The surface this binder covers is a mixed one: oily side chains on the target's strands, a loop offering exposed backbone next to them, and basic side chains around the edge. The target is a ubiquitin-like domain-containing protein from Chlamydomonadales, and the binder is a 77-residue minibinder. Every structure and every ranking here is a prediction model's opinion of the interface; none of it is a laboratory measurement.

Target sequence: MDEGESINVRFRHAAGDLGPFAFSEASSVQVLKDKVFAEWPKDGLWSKEPPSQPADVRLIISGKFLDSAKQLKEYKRDMGEVKPDTVVTMLVHIRPQPAPTKQQGTQTPQKQEQKGCGCIIC
Starting binder, the first reference: NRLLLMRRLLRKLRRVRRMLRRRIRRKVKSARKKRMLLEMLDENFDGMERRIMRDASPKAARDMDRFADYMMEQIRQ

In the starting model, binder helices 2 and 3 do most of the work. On helix 2, M36 packs against the target's A14, M40 against L91 and M48 against G63. N44 hydrogen-bonds to the backbone of S62 and G63, while R51 reaches the S62 backbone and pairs with D78. R54 lies against R77, a like charge. On helix 3, R66 packs on F65 but sits close to R58, F67 covers I60, G63 and L91, and Y70 packs on I60, L91 and H93. At the chain's end, Q77 hydrogen-bonds to E49.

The first mutant carries M48L and R54Y, both on helix 2, and ranks far worse than the reference. M48 had packed on the target's G63 and R54 on R77. With both changed, the model settles on no trustworthy placement, so there are no new contacts to read and the cause stays open between the two mutations. The starting design remains the reference.

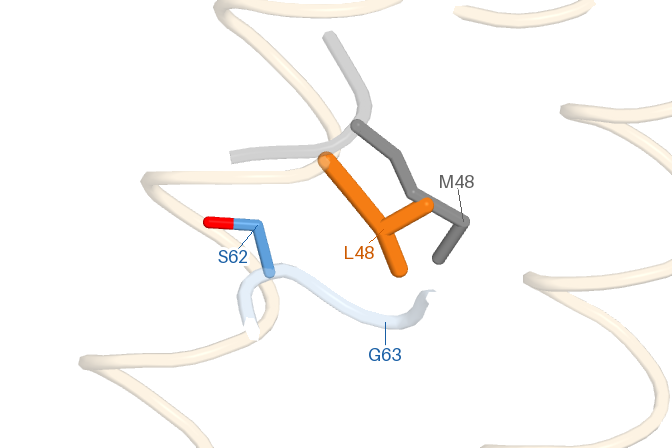
M48L in close-up, with the old side chain in gray, the new one in orange and the target's S62 and G63 in blue. Each close-up shows one of several predicted models, with close polar atoms joined by dashes; the description keeps to bonds found in a majority of the models.

The next mutant pairs D63N with R66K, both on helix 3, and is inferior by the score. N63 grazes the target's G63 and K64 just as D63 did. K66 still packs on F65, and the close approach to R58 is gone. Elsewhere, binder E43 gains a salt bridge with R12, but R51 loses its S62 hydrogen bond and its packing on K64, and R54 comes off R77. Those losses may outweigh the gains. The reference is unchanged.

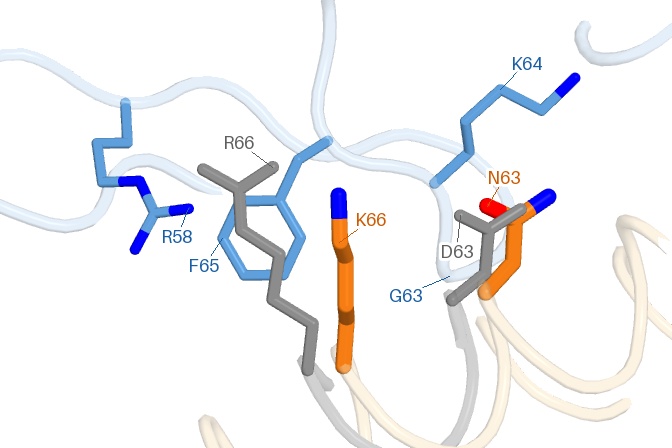
R66K and D63N beside the target's R58, G63, K64 and F65.

N44Q on helix 2 and R66I on helix 3 come together in the following mutant, whose modelled interface deteriorates. Q44 keeps the hydrogen bonds to the S62 and G63 backbone but packs on L91 instead of on those two residues. I66 still covers F65 and no longer brings a positive charge near R58. E39 and E43 both gain salt bridges with R12. These contacts look respectable and don't explain the lower rank. The mutant is set aside.

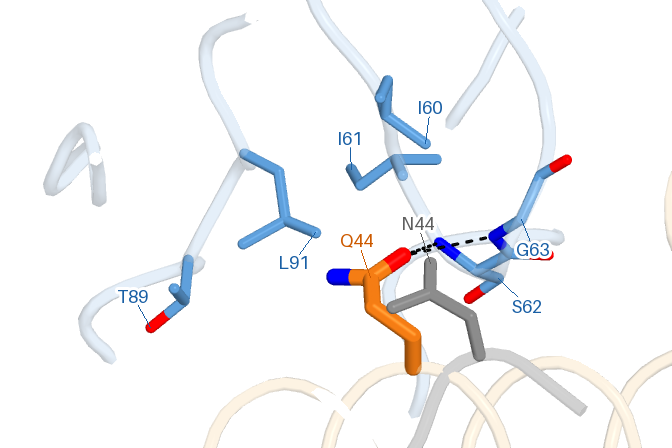
N44Q with the target's I60, I61, S62, G63, T89 and L91.

R51K, a single mutation on helix 2, ranks far worse. R51 had bonded to the S62 backbone, packed on K64 and paired with D78, despite the like charge of K64 nearby. K51 keeps the positive charge, yet the model loses any confident placement. Since nothing else changes, the drop belongs to this mutation; lysine's single amine probably can't replace the several contacts arginine makes at once. The starting design still holds.

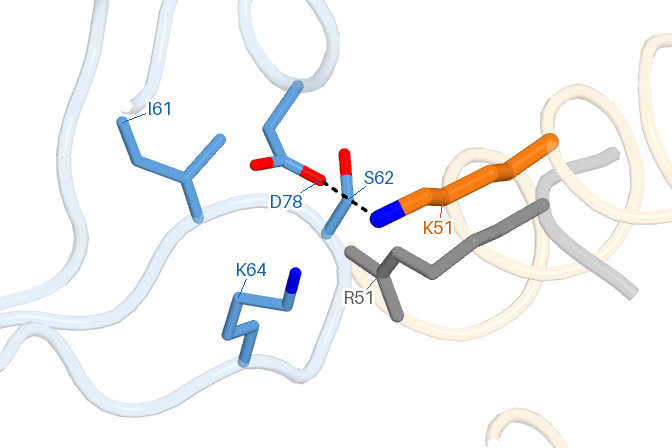
R51K near the target's I61, S62, K64 and D78.

M36L on helix 2 and R66E on helix 3 make up the next mutant, and its modelled interface improves. L36 now only grazes R12, where M36 had packed on A14. E66 keeps the packing on F65 and turns a like-charge approach to R58 into a salt bridge. Opposite charge suits R58, so E66 plausibly helps, though the pair is never separated. This mutant becomes the reference, carrying L36 and E66 forward.

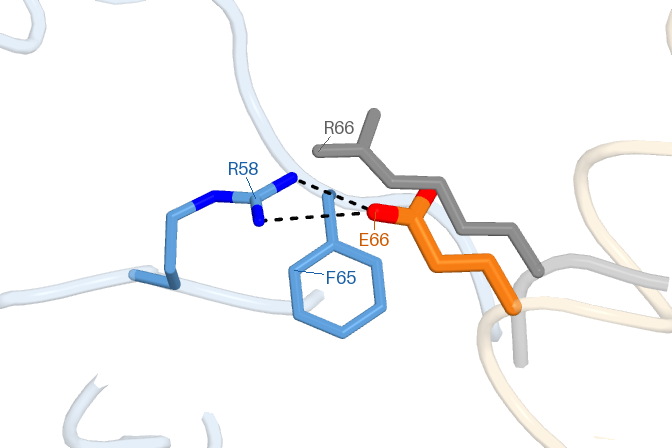
R66E beside the target's R58 and F65.

On that background, L36R on helix 2 joins A60M on helix 3, and the result ranks worse. R36 packs on the target's G16 and pairs with D17, but it also brings a positive charge close to R12, which may offset the gain. Residue 60 touches nothing steadily before or after. E73 also moves out of its like-charge approach to E49, without rescuing the rank. L36 and A60 stay.

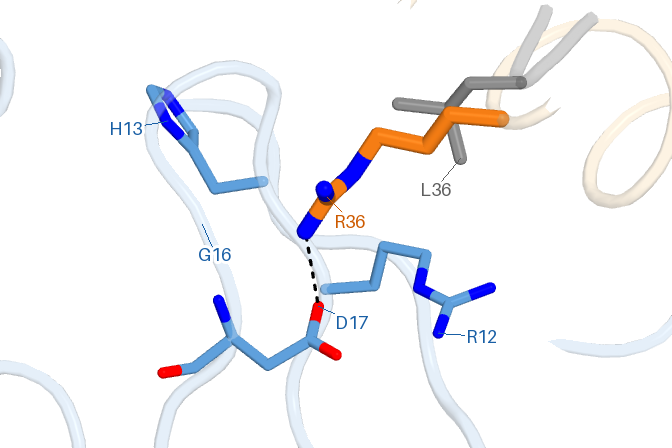
L36R with the target's R12, H13, G16 and D17.

M48H on helix 2 is combined with D63G on helix 3, and the mutant is far inferior by the score. M48 had packed on the target's G63, while D63 had only grazed G63 and K64. No dependable pose survives. Losing an oily side chain for a polar ring may hurt, and glycine may loosen helix 3, but the two effects can't be told apart. The reference keeps M48 and D63.

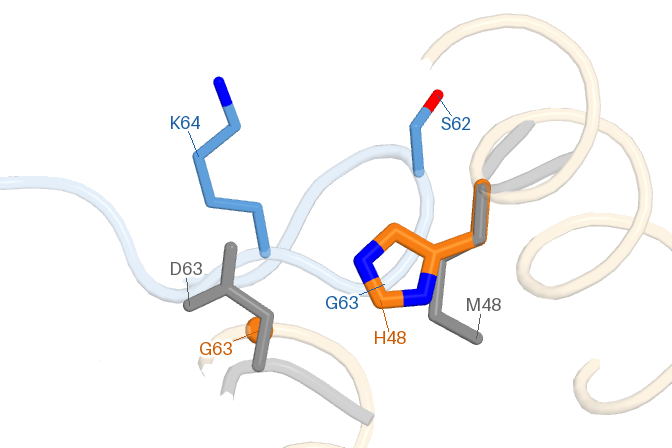
M48H and D63G laid onto the earlier design's pose, with the target's S62, G63 and K64.

E66D and Y70L, both on helix 3, give a mutant that ranks far worse. D66 still packs on F65 but loses the salt bridge with R58, perhaps because its side chain is shorter. L70 touches F65 and H93, giving up the tyrosine's packing on I60 and L91. R51 also loses its S62 hydrogen bond and R54 its packing on R77, while E73 moves away from E49. Blame can't be divided, and the mutant is dropped.

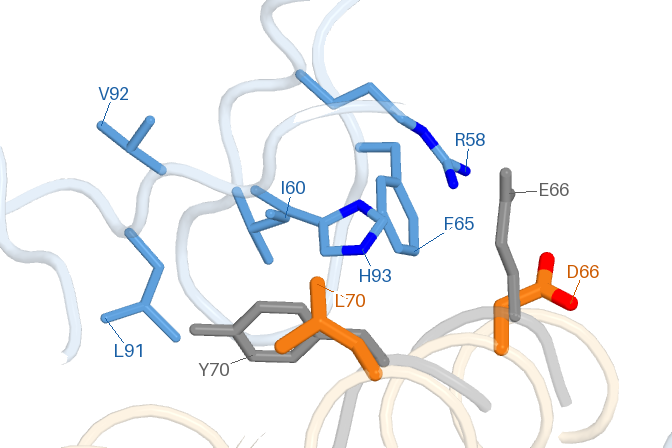
Y70L and E66D with the target's R58, I60, F65, L91, V92 and H93.

Q77F changes the last residue, in the terminal loop, and the mutant ranks better. Q77 had a lone hydrogen bond to E49. F77 packs on H13, A14, A15, L45, K48 and E49, and its own backbone hydrogen-bonds to K48. Y70 gains packing on V92 and a hydrogen bond to its backbone, Q74 bonds to the A14 backbone, and E73 leaves its like-charge approach to E49. This is the only mutation, so the gain is its own; a large aromatic probably fills this spot better than a polar chain. F77 joins the reference.

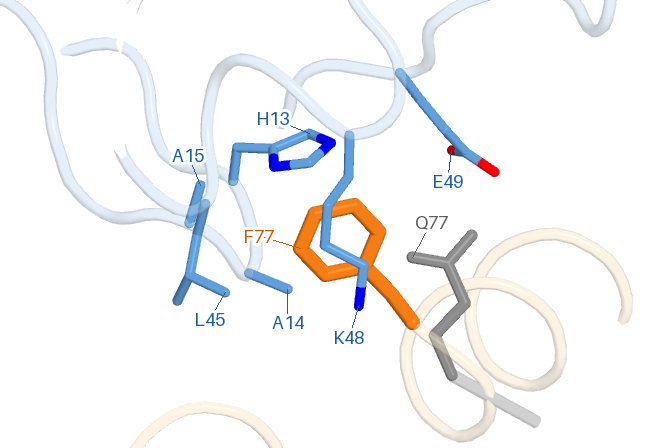
Q77F among the target's H13, A14, A15, L45, K48 and E49.

L36P, alone on helix 2, sends the mutant far down the ranking. In the current reference L36 packs on the target's R12 and A14. With P36 the model finds no placement it trusts. Proline is a poor fit inside a helix, so the likely damage is to the helix itself as well as to the contact. L36 is retained.

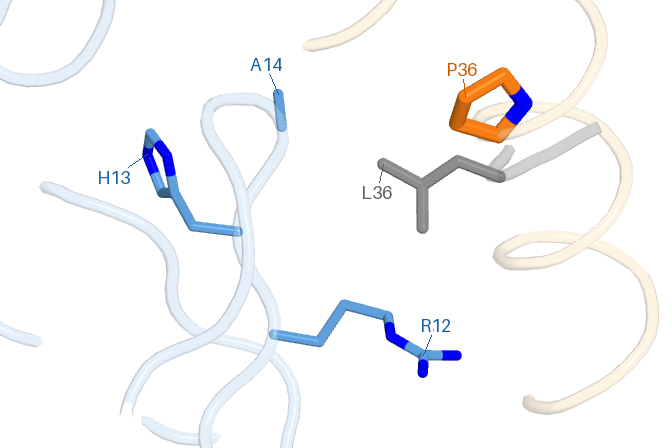
L36P near the target's R12, H13 and A14.

G47L and R51K, neighbors on helix 2, produce a mutant that is far inferior by the score. L47 packs on S62, which G47 only grazed. K51 keeps its salt bridge with D78 and its closeness to K64, but loses the backbone hydrogen bonds to I61 and S62 and the packing on S62 and K64. N44 loses packing on G63, R54 its pairing with D78, and E66 its pairing with R58; R32's new bond to the A14 backbone doesn't make up for this. The result agrees with the earlier R51K, though G47L may contribute. The reference stands.

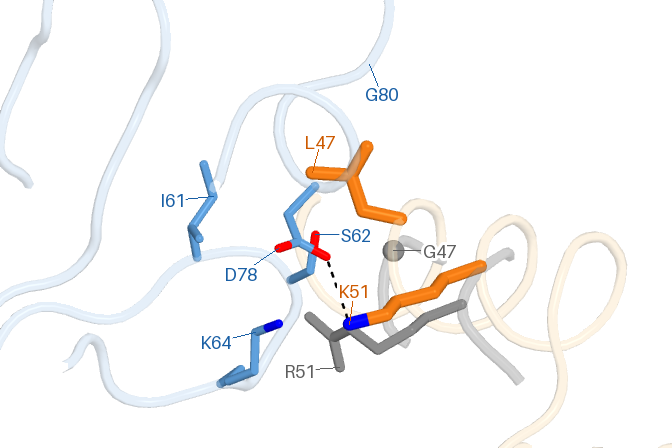
R51K and G47L with the target's I61, S62, K64, D78 and G80.

E39D on helix 2 and Y70W on helix 3 form a mutant that ranks far worse. E39 had a salt bridge with R12; D39, one carbon shorter, has no steady contact. W70 packs on I60, F65, L91 and H93 and hydrogen-bonds to H93, but loses V92 altogether. N44 also comes off L91, and R51 loses its hold on S62. A larger aromatic is evidently no automatic gain here, though the two mutations remain entangled. Neither is kept.

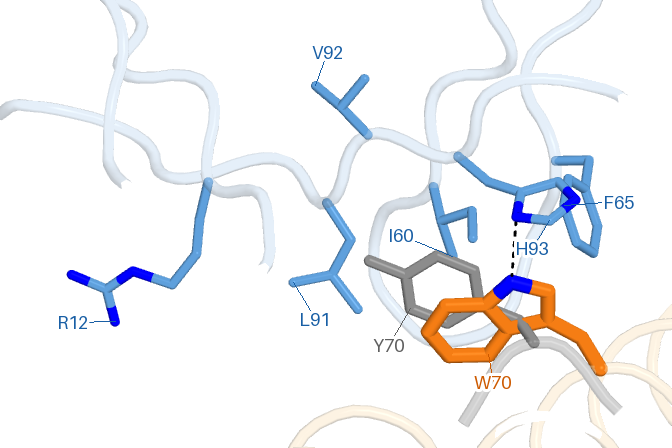
Y70W with the target's R12, I60, F65, L91, V92 and H93.

L36E and N44V, both on helix 2, leave a mutant ranked far worse. L36 had packed on R12 and A14; N44 had packed on S62, G63 and L91 and bonded to the backbone of the first two. No confident pose remains to compare. Valine's side chain can't make N44's hydrogen bonds, a plausible part of the loss, but E36 arrives at the same time. Both original residues stay.

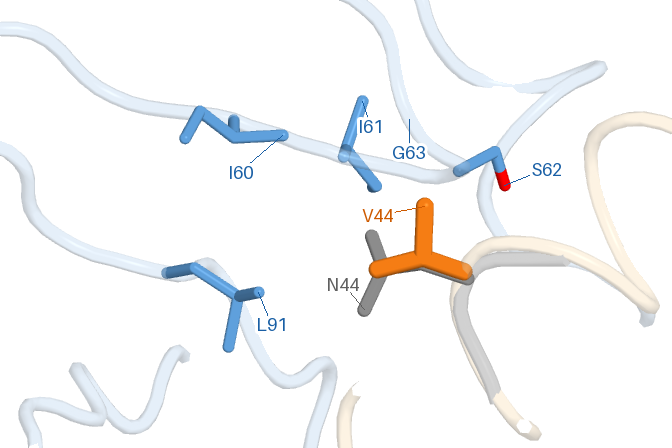
N44V laid onto the earlier design's pose, with the target's I60, I61, S62, G63 and L91.

R32Q on helix 2 and Q74F on helix 3 come next, and the modelled interface deteriorates badly. R32's light touch on A14 and L45 disappears. F74 packs on H13 and A14, replacing Q74's hydrogen bond to the A14 backbone. R51 gains a bond to the G63 backbone, but L36 comes off A14, E39 loses its salt bridge with R12, M40 leaves R12, and E73 again nears E49. More aromatic packing at 74 doesn't secure a better rank in this pair. The reference is unaltered.

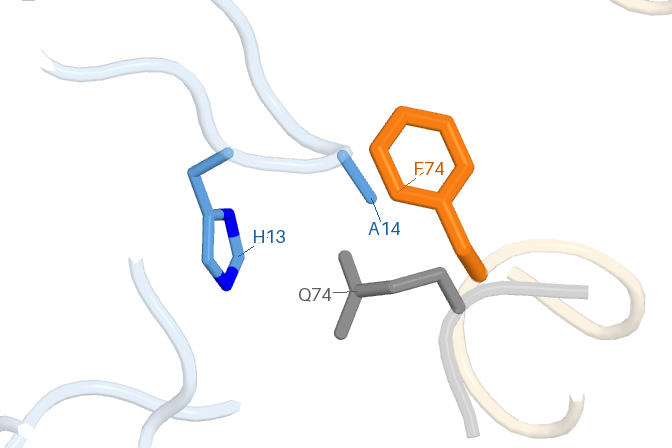
Q74F beside the target's H13 and A14.

Q74A on helix 3 and F77W in the terminal loop give a mutant that ranks level with the reference. A74 has no steady contact, so the bond to the A14 backbone is gone. W77 keeps the packing on H13, A14, A15, L45 and K48, along with the backbone bond to K48, and hydrogen-bonds to E49. R32 picks up a bond to the A14 backbone, while Y70 loses packing on V92. Tryptophan seems tolerated at 77, though the pair could hide opposing effects. Q74 and F77 are kept.

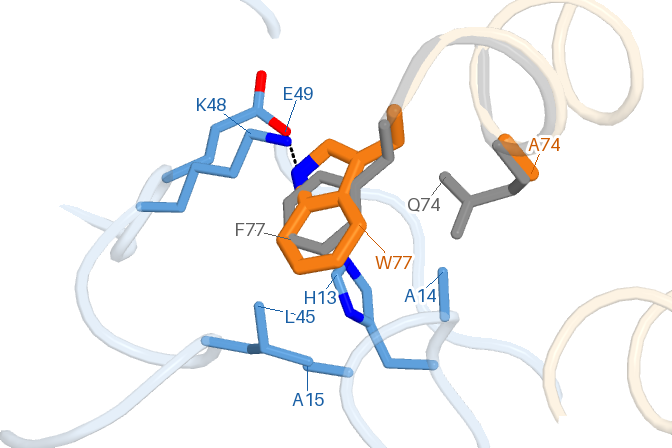
F77W and Q74A with the target's H13, A14, A15, L45, K48 and E49.

N1S and R2L alter the start of the chain, at the leading loop and helix 1, and the mutant is superior by the score. Neither position touches the target steadily, before or after, so the contacts offer no explanation, and the pair can't be split. The reference now carries S1 and L2.

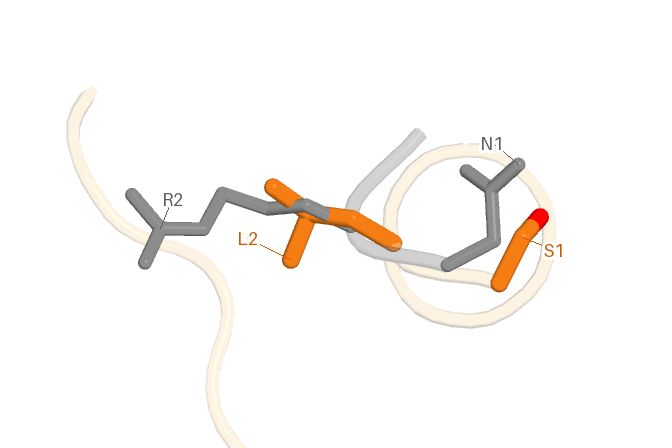
N1S and R2L, with no target residue close enough to be drawn.

L36M and R51F, both on helix 2, yield a mutant that ranks far worse. M36 packs on R12 and A14 exactly as L36 does. F51 merely grazes K64, losing the S62 hydrogen bond and the salt bridge with D78. The contacts point to R51F, since phenylalanine has no charge to offer D78, but the mutations are not tested apart. L36 and R51 remain.

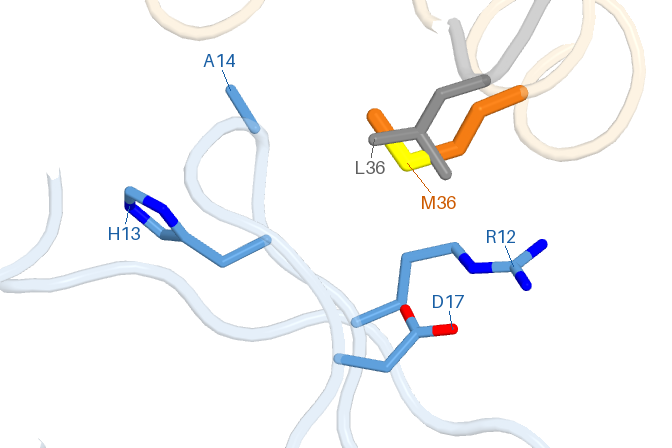
L36M with the target's R12, H13, A14 and D17.

F77M, a single mutation in the terminal loop, ranks worse. F77 had packed on six target residues; M77 just grazes E49. Y70 gains packing on F65 but loses its bond to the V92 backbone, M40 comes off R12, and N44 comes off L91. Methionine is oily but not aromatic, and here it evidently doesn't hold the patch. The reference keeps F77.

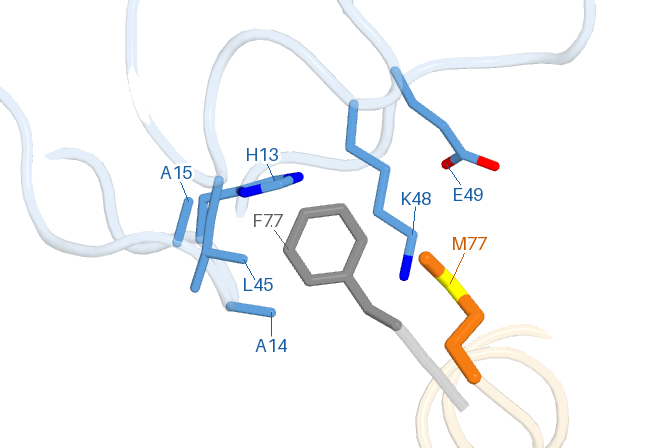
F77M with the target's H13, A14, A15, L45, K48 and E49.

The reference that remains is the overall best, and it ranks far better than the starting design. It carries N1S, R2L, M36L, R66E and Q77F, and its interface is modelled with confidence.

Final binder: SLLLLMRRLLRKLRRVRRMLRRRIRRKVKSARKKRLLLEMLDENFDGMERRIMRDASPKAARDMDEFADYMMEQIRF

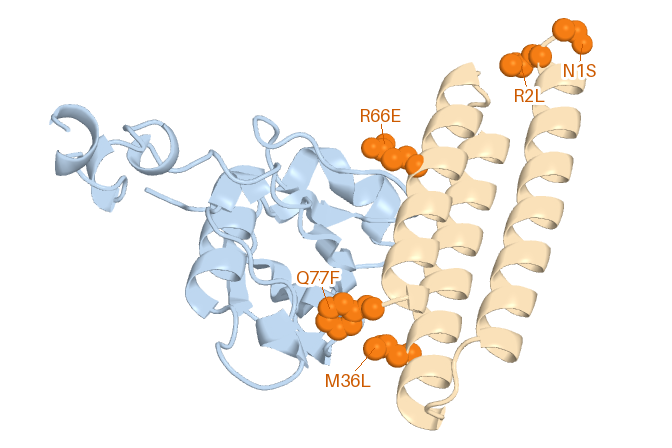
The whole final complex, with the target in pale blue, the binder in pale orange and the side chains that differ from the start as orange spheres.

For this target, the predictions favor arginine at binder position 51, where it can reach the S62 backbone and D78 together; lysine alone is costly, and phenylalanine fares badly in company. They favor a large aromatic at 77, over the patch from H13 to E49: phenylalanine clearly beats glutamine and methionine, and tryptophan looks tolerable. Position 36 wants an oily, helix-friendly residue against R12 and A14. Proline is to be avoided there, and charged residues do poorly, though only in pairs.

Other preferences are less certain, because the mutations came together. Glutamate at 66 suits R58 and F65, tyrosine at 70 suits the strand residues I60, L91, V92 and H93, and asparagine at 44 suits the S62 and G63 backbone. Keeping M48 against G63 and E39 opposite R12 also looks prudent. The gain at the chain's start remains unexplained, a reminder that contacts alone don't account for every predicted improvement.